# An antibody Fv against a Persicobacteraceae carrier domain

A serine at the start of a helix, where carrier domains typically bear their phosphopantetheine arm, was the most distinctive residue of this site. The target was a carrier domain-containing protein from Persicobacteraceae, possibly just one domain of it, and the binder was an antibody Fv. All structures and outcomes here came from computation, and no affinity was measured.

Target sequence: MSPYYEKIKSILVGLKVAEDTIRPEADLINDLGLSSVDVVDLIFSIEAAYDLKIPEEEIHNLLTIKDLEAYIKNNVSLYHREH

Starting design: VH: EVQLVESGGGLVQPGGSLRLSCAASGFTSSIYEMHWVRQAPGKGLEWVASIRSNGARTYYADSVKGRFTISADTSKNTAYLQMNSLRAEDTAVYYCARLVQPSRKKLLIKFYWGQGTLVTVSS VL: DIQMTQSPSSLSASVGDRVTITCRASQSILSFLAWYQQKPGKAPKLLIYSASNLQSGVPSRFSGSRSGTDFTLTISSLQPEDFATYYCQQELKAESTFGQGTKVEIK

Residues were numbered sequentially along each chain, without an antibody numbering scheme. Each mutant was made from, and compared with, the best design so far, called the reference.

## CDR-L1, CDR-H2 and CDR-H1

Light-chain S31F replaced a serine that only grazed target Glu56. Modeling suggested that the binder lost affinity, and the starting design remained the reference. The mutant could not be placed on the target with any confidence, so there were no reliable contacts to explain the loss.

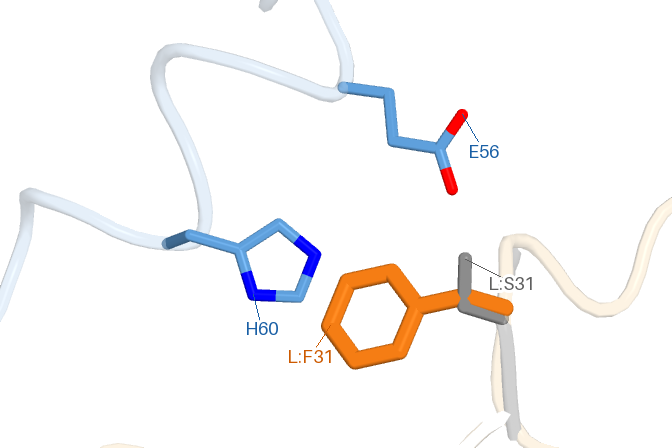
Light-chain S31F laid onto the earlier pose near target Glu56 and His60, with the old side chain gray, the new one orange and target residues blue. In every panel, a dashed line is a polar contact in that particular model; the text counts only contacts that most of the models share.

Heavy-chain N54T changed a CDR-H2 asparagine that lay just within reach of target Lys16. The mutant was predicted to outperform the reference as a binder, and took its place. Thr54 made no lasting contact with the target, although light-chain Leu92 now rested against target Val37. Any benefit was probably indirect, perhaps through the effect of a β-branched side chain on loop shape.

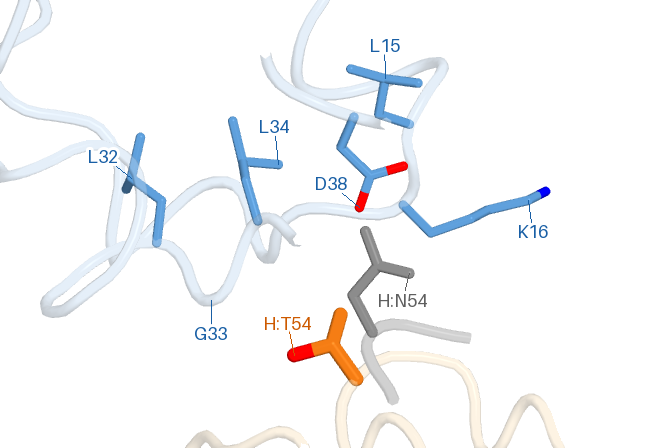
Heavy-chain N54T, with target Leu15, Lys16, Leu32 to Leu34 and Asp38.

Heavy-chain E33F exchanged a glutamate that brushed target Ser35. Its computed effect on binding was favorable, and it was carried forward. Phe33 lay against Ser35, heavy-chain Ile31 moved from target Gly33 to Leu32, and heavy-chain Arg52 and Leu99 gained contacts with target Gly33 and Ile29, respectively. Light-chain Leu92 let go of target Val37. The ring likely covered this loop better, and removing a negative charge may have helped against an acidic target.

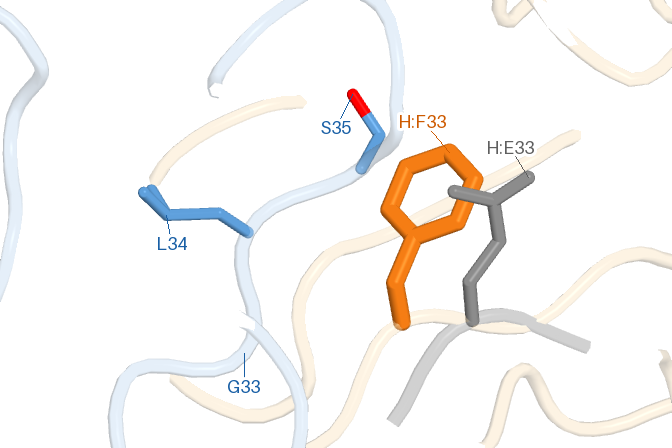
Heavy-chain E33F beside target Gly33, Leu34 and Ser35.

Light-chain L30Y enlarged a leucine that leaned on target Glu56. Predicted binding worsened, and the mutation was dropped. Tyr30 hydrogen-bonded to target Glu47 and the Ile54 backbone, and touched Glu56 and Ile59. However, the pose shifted, and heavy-chain Ser29, Ile31 and Phe33 lost their contacts with target Asn30, Leu32 and Ser35. The new interactions apparently did not repay the disturbance to CDR-H1 across the interface.

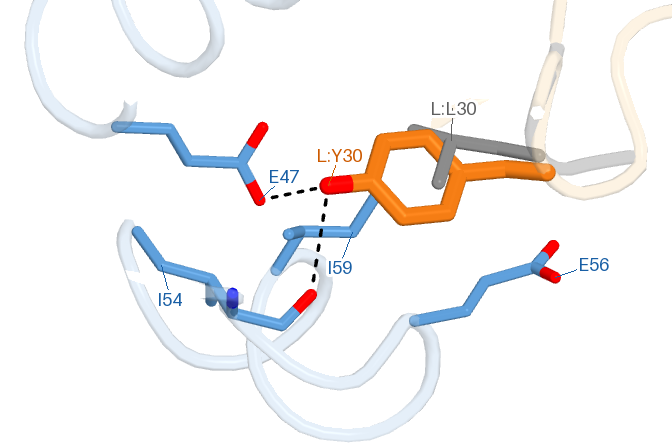
Light-chain L30Y, with the old binder laid onto the new pose, near target Glu47, Ile54, Glu56 and Ile59.

## CDR-H3 between target Ile29 and Leu63

Heavy-chain K106Q neutralized a lysine in faint contact with target His60 and Leu63. The model expected greatly diminished binding, so the lysine stayed. Gln106 skimmed the same residues, while heavy-chain Ile31 and Arg52 gained contacts with target Gly33 and Asp38. The contacts did not explain the loss, but the lysine may have supplied a longer-range attraction to acidic residues such as target Asp27.

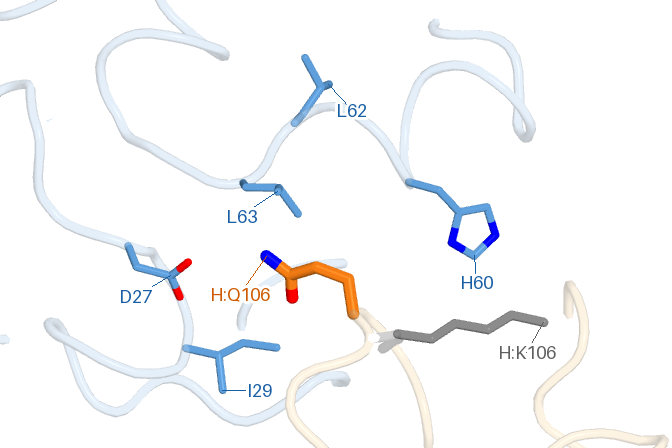
Heavy-chain K106Q, with the old binder laid onto the new pose, near target Asp27, Ile29, His60, Leu62 and Leu63.

Heavy-chain K106G removed that same lightly touching side chain altogether. In the model, the binder appeared to hold the target less tightly, and the reference stood. Gly106 remained marginally in touch with target His60 and Leu63, and light-chain Leu92 lost target Ser36. Both replacements were consistent with a useful positive charge here, though it was unclear why glutamine cost more than glycine.

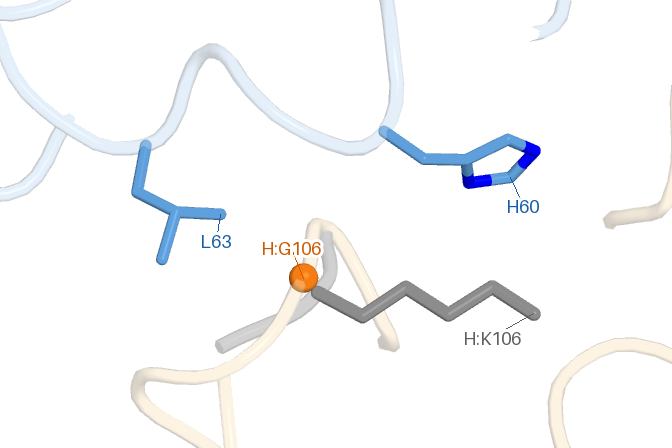
Heavy-chain K106G near target His60 and Leu63.

Heavy-chain L107Q altered a leucine that sat against target His60 and Leu63 and shared a backbone hydrogen bond with His60. Modeling suggested that the binder roughly retained its affinity, and the reference was unchanged. Gln107 kept its hold on His60 and added hydrogen bonds to that residue and the target Leu62 backbone, but gave up Leu63. The polar gains plausibly balanced the lost hydrophobic contact.

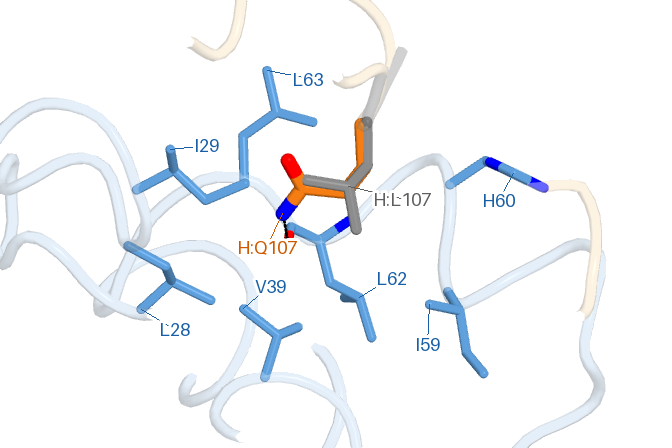
Heavy-chain L107Q among target Ile29, Ile59, His60, Leu62 and Leu63.

Heavy-chain L99S shortened a leucine that bridged target Ile29 and Ser35. The reference was predicted to remain by far the better binder. Ser99 had no stable contact with the target, and new contacts from heavy-chain Ile109 to target Ser36 and light-chain Phe32 to target His60 did not compensate. A small polar side chain probably left a gap beside the hydrophobic Ile29.

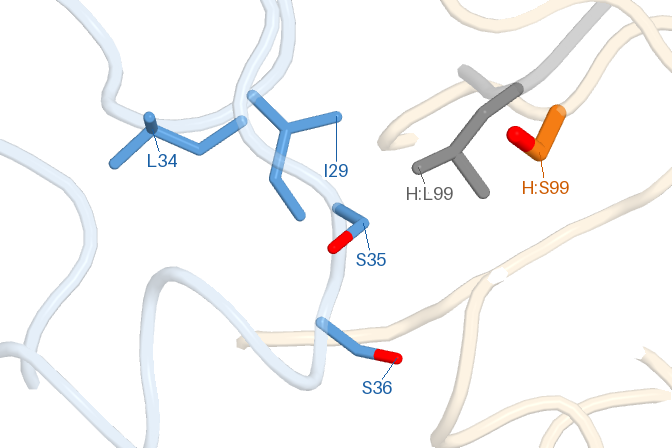
Heavy-chain L99S near target Ile29, Leu34, Ser35 and Ser36.

## CDR-L1 and the target helices

Light-chain F32L replaced a ring that made only glancing contact with target Ser36. The computed effect on binding was strongly unfavorable, and the phenylalanine was retained. Leu32 of the light chain just reached target Val40, and the pose shifted. Heavy-chain Leu108 and Ile109 engaged target Ser36, but CDR-H1 lost contacts with target Asn30, Leu32 and Ser35. The ring may have helped set the angle of approach.

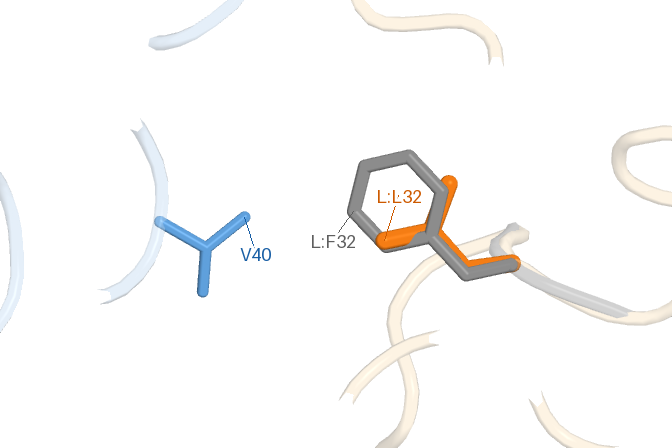
Light-chain F32L, with the old binder laid onto the new pose, near target Val40.

Light-chain S31F was tested again, now alongside heavy-chain N54T and E33F, with the serine still grazing target Glu56. Predicted binding improved greatly, and this mutant became the reference. Phe31 settled onto target Ile59 and His60. Heavy-chain Leu107 also reached Ile59, heavy-chain Arg52 drew against target Asp38, and light-chain Leu92 regained target Val37.

The ring likely completed a hydrophobic cluster around Ile59. Since the same mutation had fared worse in the starting design, it seemed to depend on one or both heavy-chain changes, which may have steadied the pose.

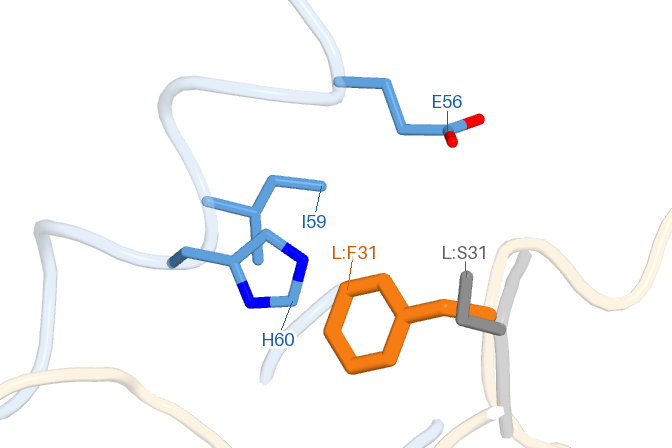
Light-chain S31F beside target Glu56, Ile59 and His60.

## CDR-H3 at target His60 and Leu63

Heavy-chain K105W put a large aromatic group in place of a lysine at the fringe of target His60 and Leu63. The model expected essentially unaltered binding, and the mutation was not adopted. Trp105 stayed just as peripheral, suggesting that its extra surface found little to cover.

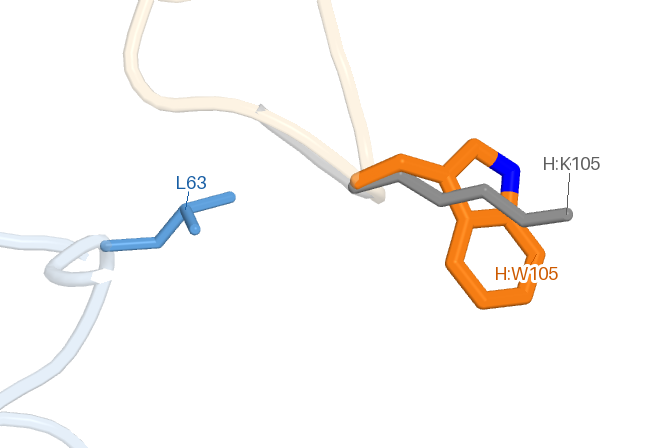
Heavy-chain K105W near target Leu63.

Heavy-chain K105F tried a smaller ring in place of the same loosely contacting lysine. In the model, the binder appeared to bind about as tightly, leaving the reference in place. Phe105 also only skirted target His60 and Leu63. Unlike that of its neighbor Lys106, the charge of Lys105 seemed dispensable.

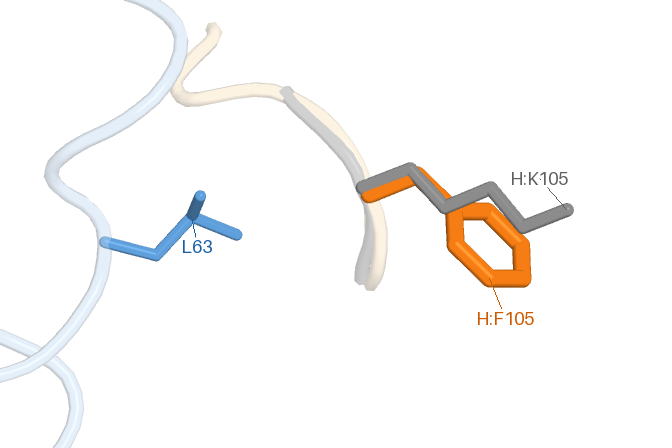
Heavy-chain K105F near target Leu63.

Heavy-chain L107D replaced the leucine that now lay against target Ile59, His60 and Leu63 and hydrogen-bonded to His60 through its backbone. Modeling suggested a large loss of affinity, and the mutant was discarded. Asp107 kept no consistent contact with the target. Because neutral glutamine had been tolerated in an earlier reference, the likely problem was a short, charged side chain in a largely hydrophobic patch on an acidic protein.

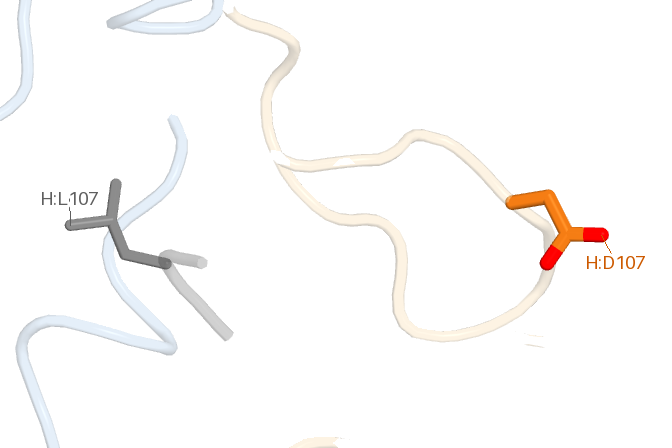
Heavy-chain L107D, with the old binder laid onto the new pose.

Heavy-chain K105L substituted an aliphatic side chain for the lysine bordering target His60 and Leu63. The mutant was predicted to roughly match the reference, which was kept. Leu105 came no closer to engaging either residue than the rings had, so this position probably faced mostly solvent.

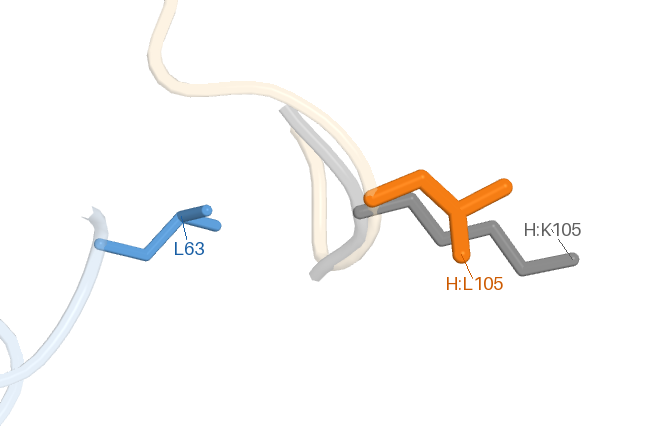
Heavy-chain K105L near target Leu63.

## CDR-H1 and the loop around target Gly33

Heavy-chain I31V trimmed a methyl group from an isoleucine that, in this reference, rested on target Thr21. The computed effect on binding was favorable, and the mutant became the new reference. Val31 nestled against target Leu32 and Gly33 instead. Glycine leaves the target backbone exposed, and the shorter side chain probably fitted this shallow surface more closely.

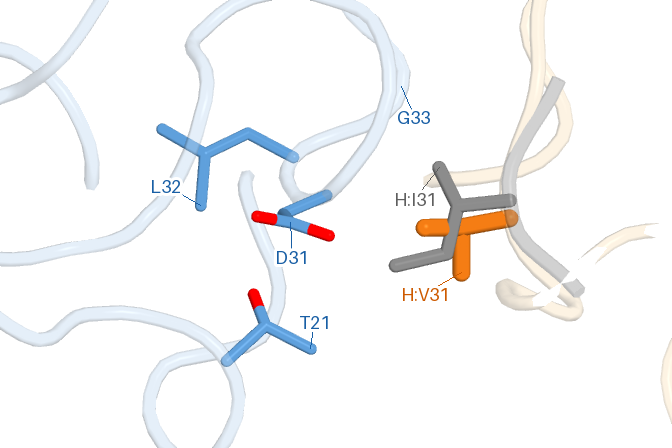
Heavy-chain I31V near target Thr21, Asp31, Leu32 and Gly33.

Heavy-chain F33S removed the ring lying against target Ser35. Predicted binding worsened, so Phe33 stayed. Ser33 still contacted Ser35, and heavy-chain Arg52 picked up target Gly33. With phenylalanine favored over both glutamate and serine, the amount of nonpolar surface buried probably mattered more than simply reaching Ser35.

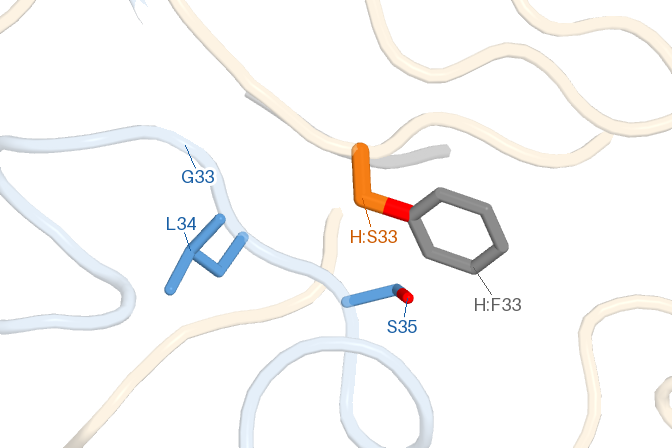
Heavy-chain F33S beside target Gly33, Leu34 and Ser35.

Heavy-chain V31F enlarged the valine seated on target Leu32 and Gly33. The model expected sharply diminished binding, and the valine was kept. Phe31 of the heavy chain found no settled contact. Heavy-chain Ser29 lost its hydrogen bond to the target Asn30 backbone, and heavy-chain Leu99 lost target Ile29 and Ser35. In line with the preference for valine over isoleucine, the ring was probably too bulky and pushed its neighbors away.

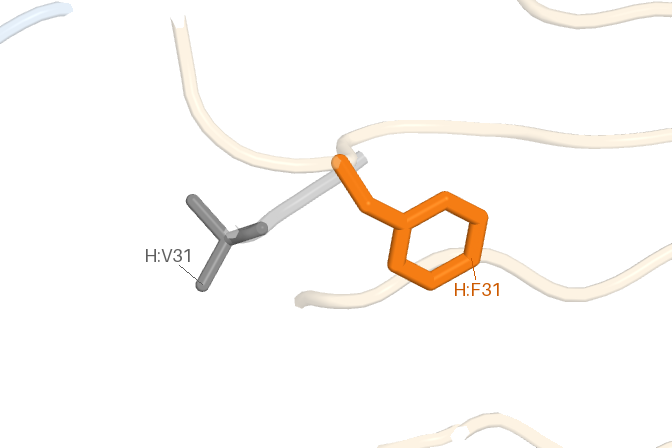
Heavy-chain V31F, with the old binder laid onto the new pose.

Heavy-chain Y32D replaced a tyrosine that only brushed target Gly33. In the model, the binder appeared to bind far less tightly, and the reference stood. Asp32 made closer contact with Gly33, and heavy-chain Ile109 reached target Ile29. However, heavy-chain Val31 lost target Leu32, and heavy-chain Gln101 lost its hydrogen bond to target Asp27. The tyrosine may have braced the neighboring loops, and the new charge may have been repelled by target Asp27 and Asp31.

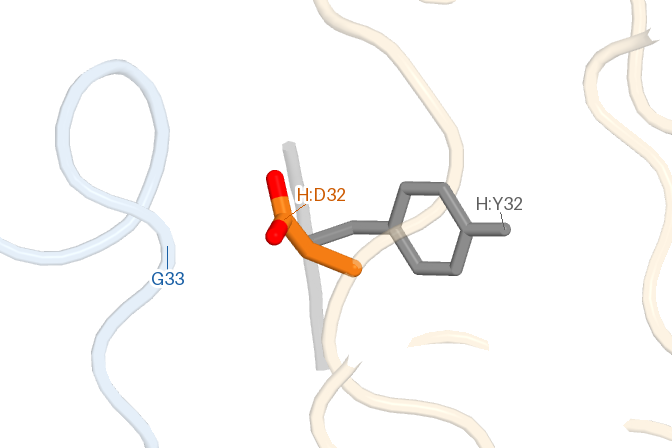
Heavy-chain Y32D beside target Gly33.

## The whole interface

The best design carried heavy-chain I31V, E33F and N54T together with light-chain S31F. It was predicted to bind far better than the starting design, and its interface was modeled with confidence.

Final design: VH: EVQLVESGGGLVQPGGSLRLSCAASGFTSSVYFMHWVRQAPGKGLEWVASIRSTGARTYYADSVKGRFTISADTSKNTAYLQMNSLRAEDTAVYYCARLVQPSRKKLLIKFYWGQGTLVTVSS VL: DIQMTQSPSSLSASVGDRVTITCRASQSILFFLAWYQQKPGKAPKLLIYSASNLQSGVPSRFSGSRSGTDFTLTISSLQPEDFATYYCQQELKAESTFGQGTKVEIK

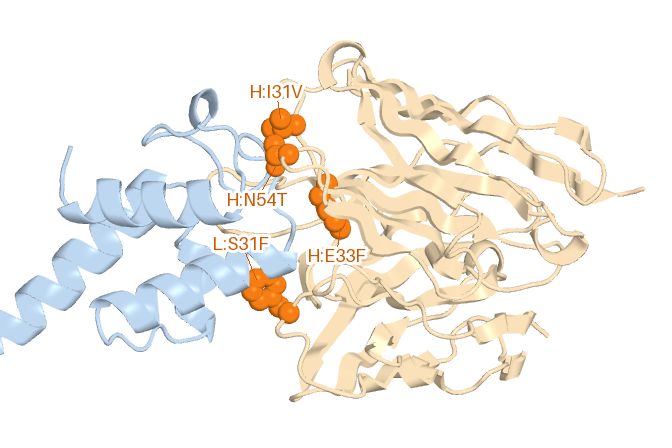
The final complex, with the target pale blue, the binder pale orange and the side chains that differ from the start shown as orange spheres.

Along the target loop from Asp27 to Ser35, the predictions favored closely fitted nonpolar side chains: a small valine at heavy-chain position 31, a phenylalanine at 33 and a leucine at 99. Heavy-chain Ser29 and Gln101 supplied hydrogen bonds to this loop. Around target Ile59, His60 and Leu63, the predictions favored an aromatic ring at light-chain position 31, once the heavy-chain changes at 33 and 54 were present. They also favored leucine at heavy-chain position 107, where glutamine had been tolerated, and lysine at 106. Heavy-chain position 105 accepted every replacement tried without gain.

Between these patches, light-chain Phe32, Glu91 and Leu92 held the target helix bearing Ser36, Val37 and Val40. Salt bridges joined heavy-chain Arg52 and Arg57 to target Asp38, and light-chain Arg66 to target Glu56, although these arginines were never varied.

The predictions disfavored acidic side chains at heavy-chain positions 32, 33 and 107, small polar ones at 33 and 99, and bulky rings at heavy-chain position 31 and light-chain position 30. They also argued against replacing heavy-chain Tyr32, heavy-chain Lys106 or light-chain Phe32 merely because their contacts looked slight.